A binder for this site on the BS ykrK family protein from Ligilactobacillus equi faces a mixed chemical problem. Two tyrosines and a valine offer greasy surface to cover, but they lie among serines, glutamates, a histidine and a lysine, polar groups that are costly to bury without a partner.

Target sequence: MEREILPAYTEIPDVGLYLEQTSNYLNRYLEPLDIKVTNSMLSNYVKKHIITSPEKKQYSRQQICYLFFITLTKSVMSLDELKLAVAMQQSSYETEVAYNYFRAELKKVVDHVFEGTNLPPLDCQKAHPNKIFLRNTILATVYQVYIKRYLHEANLLTETN

The starting design was an 83-residue helical minibinder: DRIDLDELIDVQDDFTAEYQYALLLARRNGDRDFEREVRRYRRRFFRDARRLARSGYTDRRLFRRMIRTLEELRDLTRDYRRR

This is the structural model for those sequences.
């Protein structure tokens, strides 16, 4: 049974997480991809209106879903572009569907890039532009992770010789 | 039995495409009544999507109702264009 990179929507807590609990939760899943989230970054996403303010300083499951998307893809988009991308997802999809689709696509791309598995192409003439956008965004993100890991490993081998 | 994720996203993609087209048409014509009706379909569609989610995506009647809402919006938009 293949293990996913991100938690399923139903596994994400919805009890309301404070800022530090939220960053710690995100980092649990993002650390294996060499991505680190700070409290300042999360606060800035609220300040820039990329996500709504947490009620009573507590982040909901829905906000955590969008934070996974934002923190994974921030390296390949500006903050203004992230705001547009989040708004597009909010207008187009129910949150659980969008998140679980993103989660499954991320797994497919990670497996393709790191394990060499087949990545079925999207039909550009039939697939909705949103799916093509998501696939390309994830590819860019995961290729960046690959490059950073390859060079880090190459540097370690050079230093230990 | 959970409805397949690819089916769920495809129906929402199709609805969003039709909604955006109908909304653009309403705004180009300055037709606030049509725009309000188009937005009513969007509210209906995503209300059912949230109810389907709360069922664990197993309520096939809600899923079929979402598809009917999409088809009705397509018919509404087509009829509007013929006016």
């Amino acid at each position: 049974m293949e293990r996913e990179i991100l938690p399923a929507y139903t596994e994400i807590p919805d009890v309301g997480l404070y800022l530090e609990q939220t960053s710690n939760y995100l980092n649990r899943y993002l650390e294996p991809l060499d991505i680190k989230v700070t409290n300042s970054m999360l606060s800035n996403y609220v300040k820039k209106h990329i996500i709504t303010s947490p009620e009573k300083k507590q982040y909901s499951r829905q906000q955590i879903c969008y934070l996974f998307f934002i923190t994974l893809t921030k390296s390949v988009m500006s903050l203004d572009e992230l705001k547009l991308a989040v708004a597009m997802q909010q207008s187009s999809y129910e949150t659980e569907v969008a998140y679980n689709y993103f989660r499954a696509e991320l797994k497919k791309v990670v497996d393709h890039v790191f394990e060499g598995t087949n990545l079925p192409p999207l039909d550009c003439q039939k697939a909705h532009p949103n799916k093509i956008f998501l696939r390309n965004t994830i590819l860019a993100t995961v290729y960046q992770v690959y490059i950073k890991r390859y060079l880090h490993e190459a540097n370690l081998l050079t230093e230990t010789n | 039995d959970r409805i397949d994720l690819d089916e769920l996203i495809d129906v929402q993609d199709d609805f969003t495409a039709e909604y955006q087209y109908a909304l653009l048409l309403a705004r180009r014509n300055g037709d606030r009544d049509f725009e309000r009706e188009v937005r009513r379909y969007r509210r209906r569609f995503f209300r059912d999507a949230r109810r389907l989610a709360r069922s664990g995506y197993t309520d096939r009647r809600l899923f079929r109702r979402m598809i009917r809402t999409l088809e009705e919006l397509r018919d509404l938009t087509r009829d509007y264009r013929r006016r």

Its first helix lay along the target's Tyr93, Val97 and Tyr101, with further contacts from the second helix and the loop after it. All structures and binding outcomes here were computed from models, not measured.

## Leucine at position 6

The first variant put leucine in place of the binder's Asp6, which only grazed the target's Tyr101. Predicted affinity was essentially unchanged. Leucine made no more of the tyrosine than aspartate had, and the mutation was left behind.

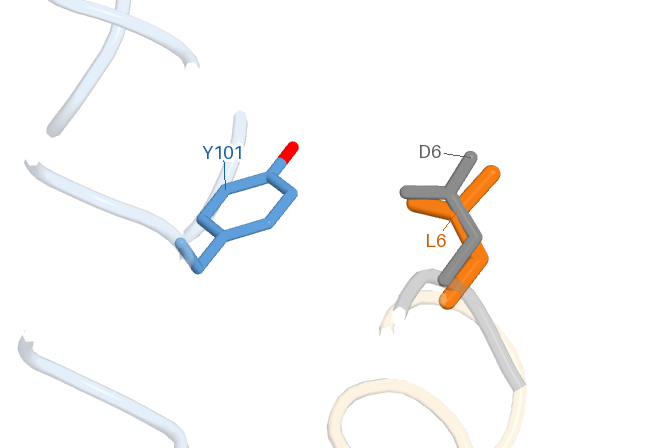
Leucine in place of Asp6 near Tyr101, with the old side chain in gray, the new one in orange and the target in blue. These views use one predicted model apiece and draw its polar contacts as dashes; some don't hold up in repeat predictions, and the text doesn't count them.

## Positions 8, 13 and 46

Three binder mutations came together: phenylalanine in place of Leu8, leucine in place of Asp13 and methionine in place of Phe46. On the target, Leu8 had touched Val97, Asp13 had hydrogen-bonded to Tyr93 and rested against His128, and Phe46 had covered Ser92 and Tyr93.

The combination was predicted to be severely damaging. The model could no longer place the binder reliably, and no single mutation could be blamed.

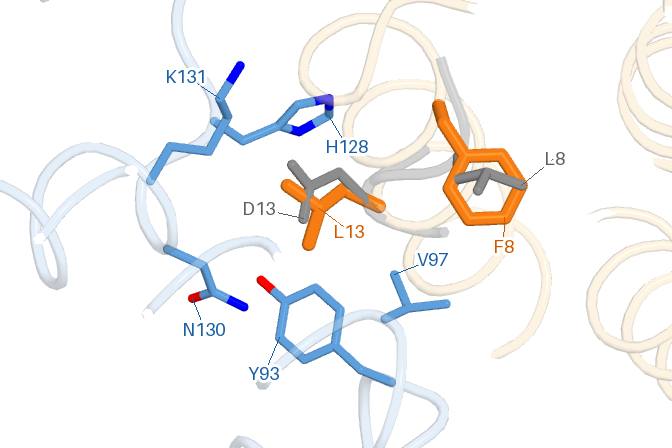
Phenylalanine in place of Leu8 and leucine in place of Asp13, with the target's Tyr93, Val97, His128 and Lys131.

## Arginine at position 13

Next came arginine alone in place of Asp13, the binder residue against the target's Tyr93 and His128. Predicted affinity decreased sharply, and no dependable bound arrangement emerged. A long, positive side chain may have been hard to fit here, with the target's Lys131 also nearby.

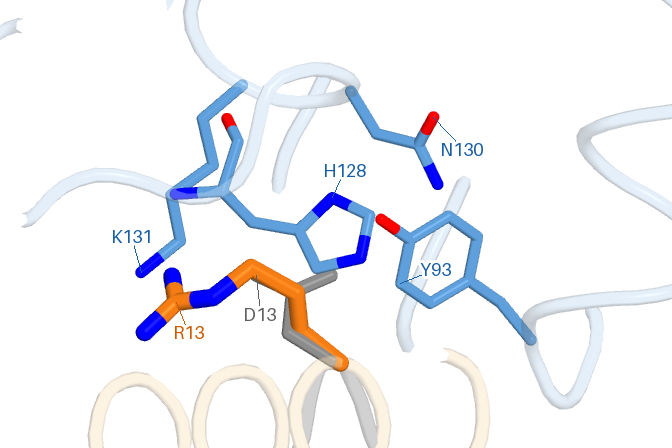
Arginine in place of Asp13, laid onto the earlier design's pose beside the target's Tyr93, His128 and Lys131.

## Methionine at position 5

This variant had methionine in place of Leu5, which nestled against the target's Val97, Asn100 and Tyr101. The swap was expected to hurt badly, and the binder's placement became uncertain. Both residues are hydrophobic, so leucine's branched, less flexible shape may have been what suited this patch.

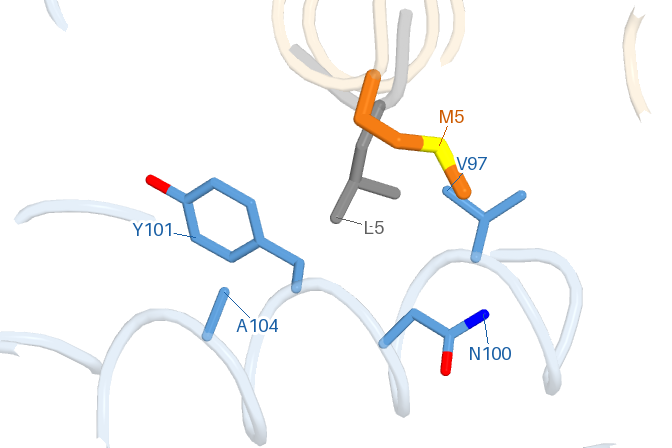
Methionine in place of Leu5, with the target's Val97, Asn100 and Tyr101.

## Glycine at position 57

In the binder's loop, glycine went in place of Tyr57, which had hydrogen-bonded to the target's Glu94 and leaned on Glu96 and Val97. The mutation was computed to be favorable, and this variant became the working design.

Glycine made no lasting contact, but the interface changed elsewhere. The binder's Asp6 gained a salt bridge to the target's Lys131 and its Ala53 met Glu96, while its Leu5 lost touch with Val97. Removing the bulky ring perhaps let the helices settle into a better position.

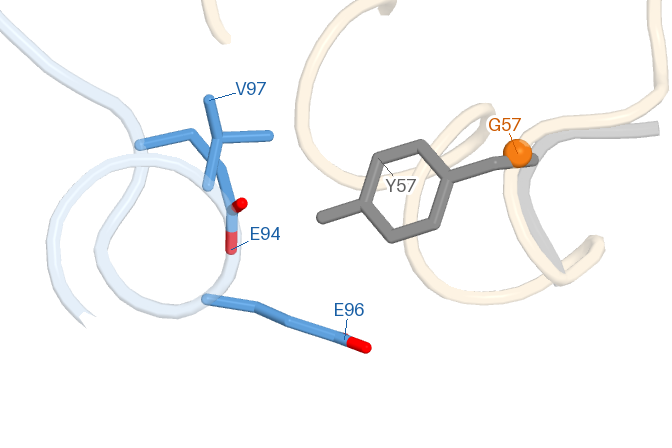
Glycine in place of Tyr57, with the target's Glu94, Glu96 and Val97.

## Isoleucine at position 11

Isoleucine was tried in place of Val11, a first-helix residue with no regular target contact. It was predicted to boost binding and joined the working design. Isoleucine did not engage the target either, so contacts did not explain the gain.

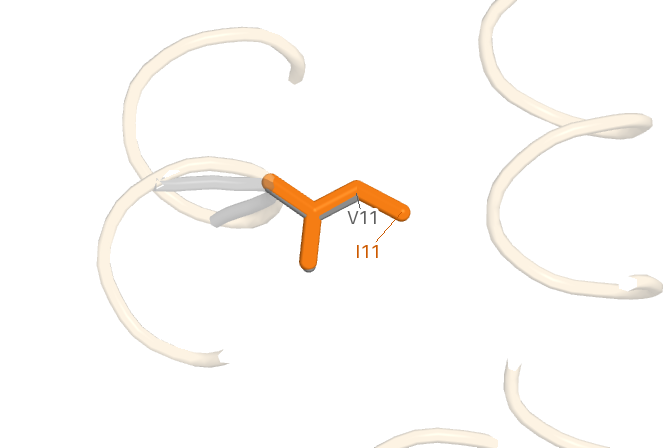
Isoleucine in place of Val11, with no target residue close enough to draw.

## Tyrosine at position 57

Tyrosine then returned in place of the binder's Gly57, which had no persistent partner on the target. Predicted affinity decreased, so glycine stayed.

The tyrosine hydrogen-bonded to the target's Glu94 and Glu96 and touched Val97. Meanwhile, the binder's Asp6 lost its salt bridge to Lys131, and its Ala49 and Arg50 came away from Glu94. Both swaps at this position suggested that the ring made its own contacts at the expense of others.

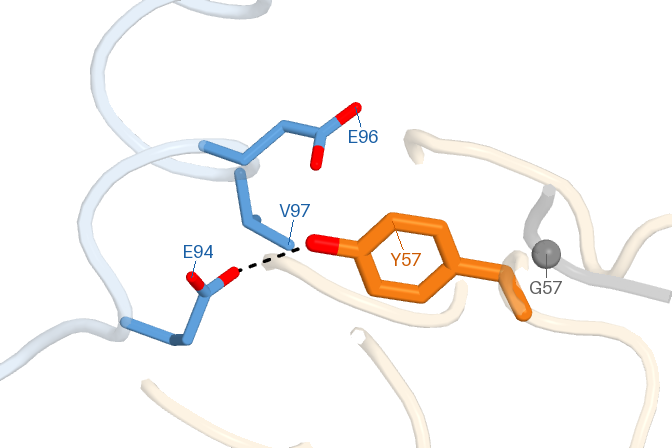
Tyrosine in place of Gly57, with the target's Glu94, Glu96 and Val97.

## Serine at position 1

At the binder's amino terminus, serine went in place of Asp1, which had no settled contact with the target. The change was predicted to be tolerated, with no real gain, and was not kept. Serine also stayed clear of the interface.

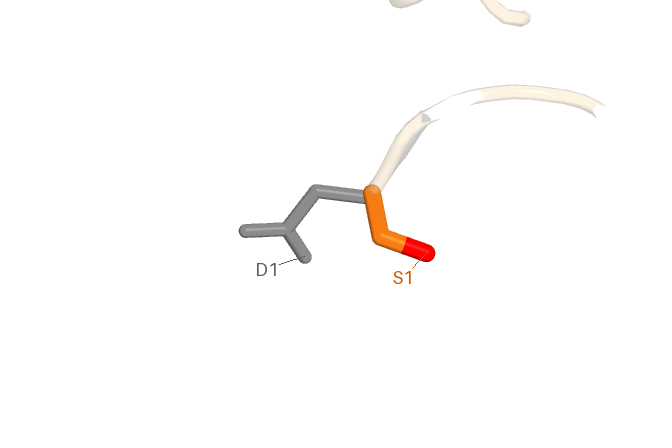
Serine in place of Asp1, with no target residue within drawing range.

## Asparagine at position 46

On the second helix, asparagine was put in place of Phe46, whose ring lay against the target's Ser92 and Tyr93. This was computed to be highly unfavorable, and the model found no convincing way to dock the binder. A small polar amide probably could not replace the broad nonpolar face of the ring.

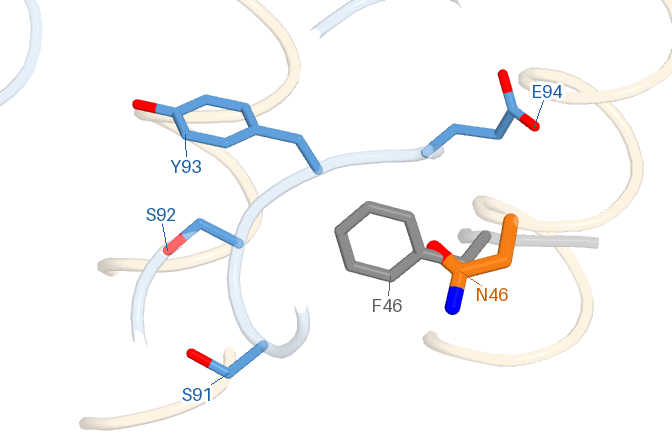
Asparagine in place of Phe46, with the target's Ser91, Ser92, Tyr93 and Glu94.

## Isoleucine at position 46

Another variant had isoleucine in place of Phe46, again the partner of the target's Ser92 and Tyr93. It was predicted to diminish binding greatly, and phenylalanine remained.

Isoleucine failed to hold any target contact, and the binder's Arg42 lost its hydrogen bond to the backbone of the target's Ser91. Hydrophobicity alone was apparently not enough: both single replacements lacked the reach and flat shape of phenylalanine.

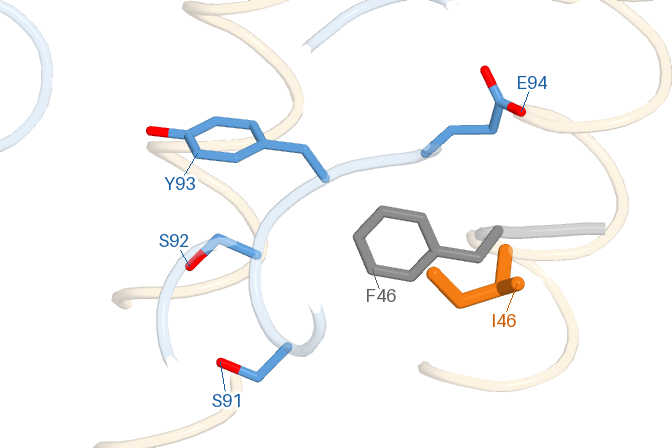
Isoleucine in place of Phe46, with the target's Ser91, Ser92, Tyr93 and Glu94.

## Aspartate at position 17

Aspartate went in place of Ala17, a first-helix residue that made no consistent target contact. The mutation was expected to help and was carried forward. The new carboxylate hydrogen-bonded to the target's His128, likely supplying a polar partner that alanine's methyl group could not.

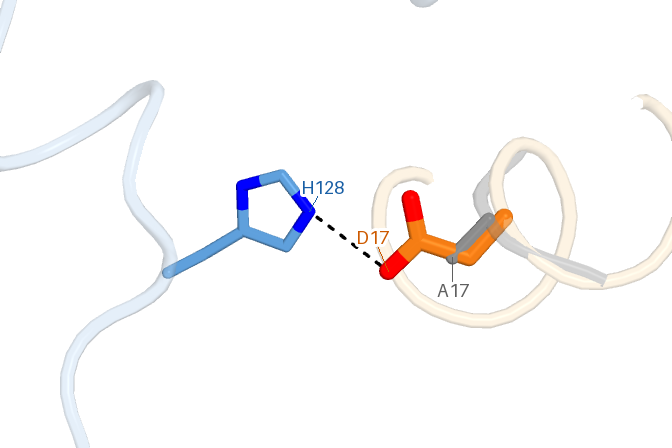
Aspartate in place of Ala17, beside the target's His128.

## Positions 13, 16 and 20

This variant combined serine in place of Asp13, serine in place of Thr16 and arginine in place of Gln20. Asp13 had engaged the target's Tyr93 and His128, Thr16 had touched Ser92 and hydrogen-bonded to its backbone, and Gln20 had just brushed Ser91. The set was predicted to be advantageous, and all three entered the working design.

Both serines preserved their predecessors' contacts, while Arg20 added a hydrogen bond to the target's Ser92. The new bond or the smaller side chains could have contributed, but no variant separated them. Position 13 evidently did not need a negative charge in this setting, which fitted a preference for a short polar residue.

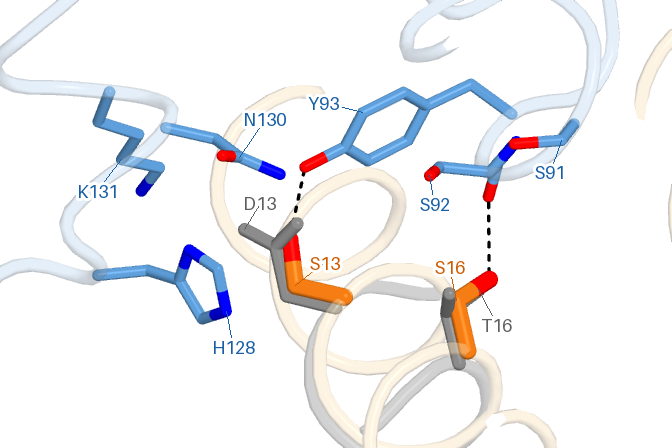
Serine in place of both Asp13 and Thr16, with the target's Ser91, Ser92, Tyr93 and His128.

## Arginine at position 75

On the third helix, arginine was tried in place of Asp75, which stood apart from the target. The charge reversal was computed to be about neutral and was not adopted. Arginine found no target partner either.

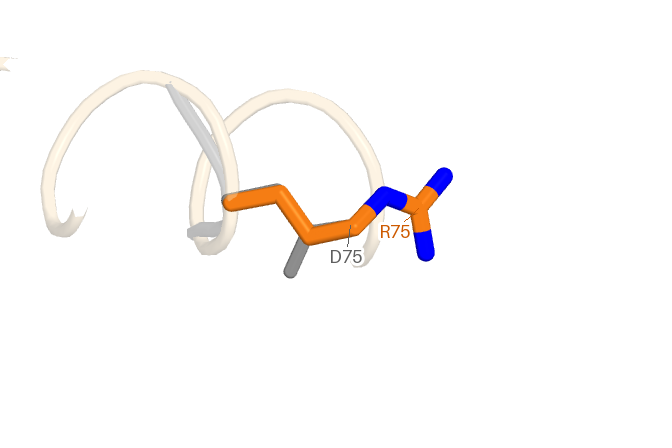
Arginine in place of Asp75, with no target residue near enough to show.

## Glutamate at position 12

Glutamate went in place of the binder's Gln12, which rested on the target's Tyr93 and hydrogen-bonded to the backbone of Glu94. Predicted affinity decreased steeply, leaving no trustworthy model of the complex.

The two side chains are nearly the same shape, but glutamate cannot donate a hydrogen bond as an amide can. It would also bring negative charge near the target's Glu94, and either difference could have mattered.

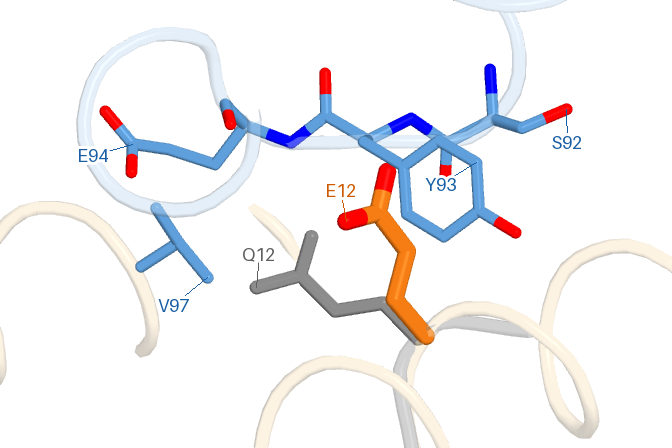
Glutamate in place of Gln12, laid onto the earlier design's pose with the target's Ser92, Tyr93, Glu94 and Val97.

## Isoleucine at position 77

Isoleucine was put in place of Thr77, another third-helix residue without a stable target contact. Predicted affinity held about level, and the working design kept threonine. The added hydrophobic surface stayed away from the target.

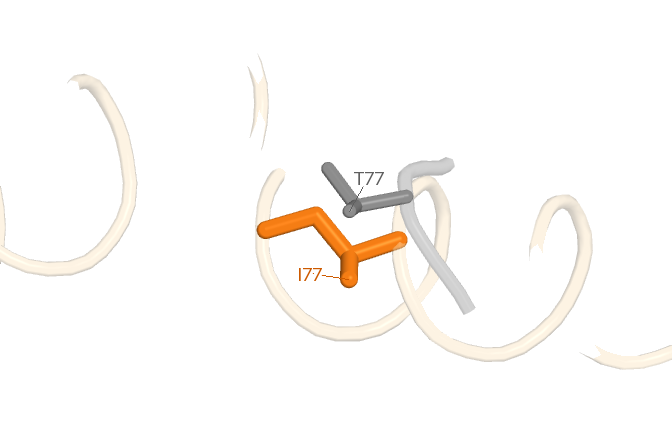
Isoleucine in place of Thr77, with no target residue close enough to appear.

## Valine at position 12

Valine was tried in place of Gln12, the binder's link to the target's Tyr93 and Glu94 backbone. The mutation was computed to be unfavorable and was dropped.

Valine still touched Tyr93 but lost the hydrogen bond. Elsewhere, the binder's Leu5 left the target's Tyr101 and its Ile9 left Val97, while its Asp6 hydrogen-bonded to Tyr101 but approached the like-charged Glu105. Both replacements of Gln12 pointed to its amide as an anchor, with valine's lack of charge perhaps explaining the milder loss.

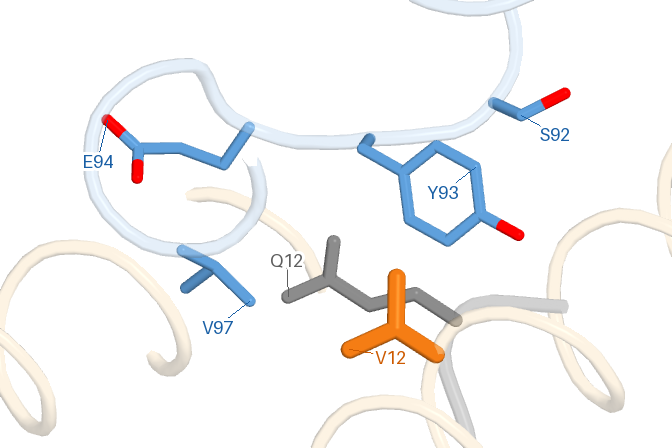
Valine in place of Gln12, with the target's Ser92, Tyr93, Glu94 and Val97.

## What the target wants

The best design carried Ile11, Ser13, Ser16, Asp17, Arg20 and Gly57. It had a confidently modelled interface and was predicted to bind far better than the starting design.

Final sequence: DRIDLDELIDIQSDFSDEYRYALLLARRNGDRDFEREVRRYRRRFFRDARRLARSGGTDRRLFRRMIRTLEELRDLTRDYRRR

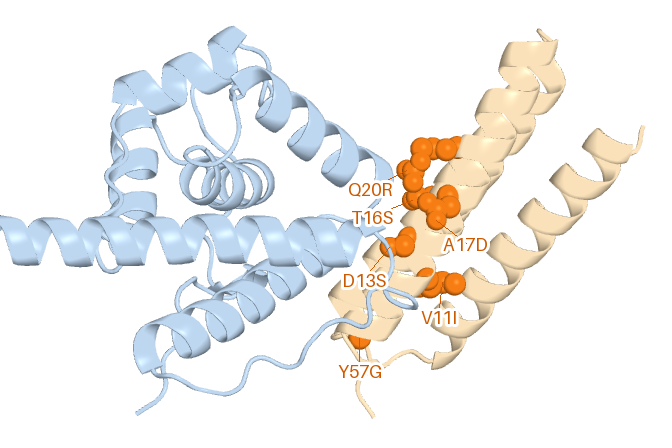
The final complex, with the target in pale blue, the binder in pale orange and side chains that differ from the start as orange spheres.

The predictions favored a hydrophobic center with closely fitting shapes: the binder's Leu5 against the target's Asn100 and Tyr101, and its Phe46 ring on Ser92 and Tyr93. The binder's Leu8 and Ile9 covered the target's Val97, though neither was tested alone.

Around that center, they favored well-placed polar groups on the binder: glutamine at 12 for the target's Glu94 backbone, a short hydrogen-bonding residue at 13 for Tyr93, and aspartate at 17 for His128. The binder's Ser16 and Arg20, introduced as part of a group, bonded to the target's Ser92, while its Asp6 and Asp10 paired with Lys131. Glycine was preferred to tyrosine at 57, and isoleucine to valine at 11.

The models argued against methionine at 5, glutamate or valine at 12, arginine at 13, and asparagine or isoleucine at 46. The changes tried away from the interface at 1, 75 and 77 made little predicted difference.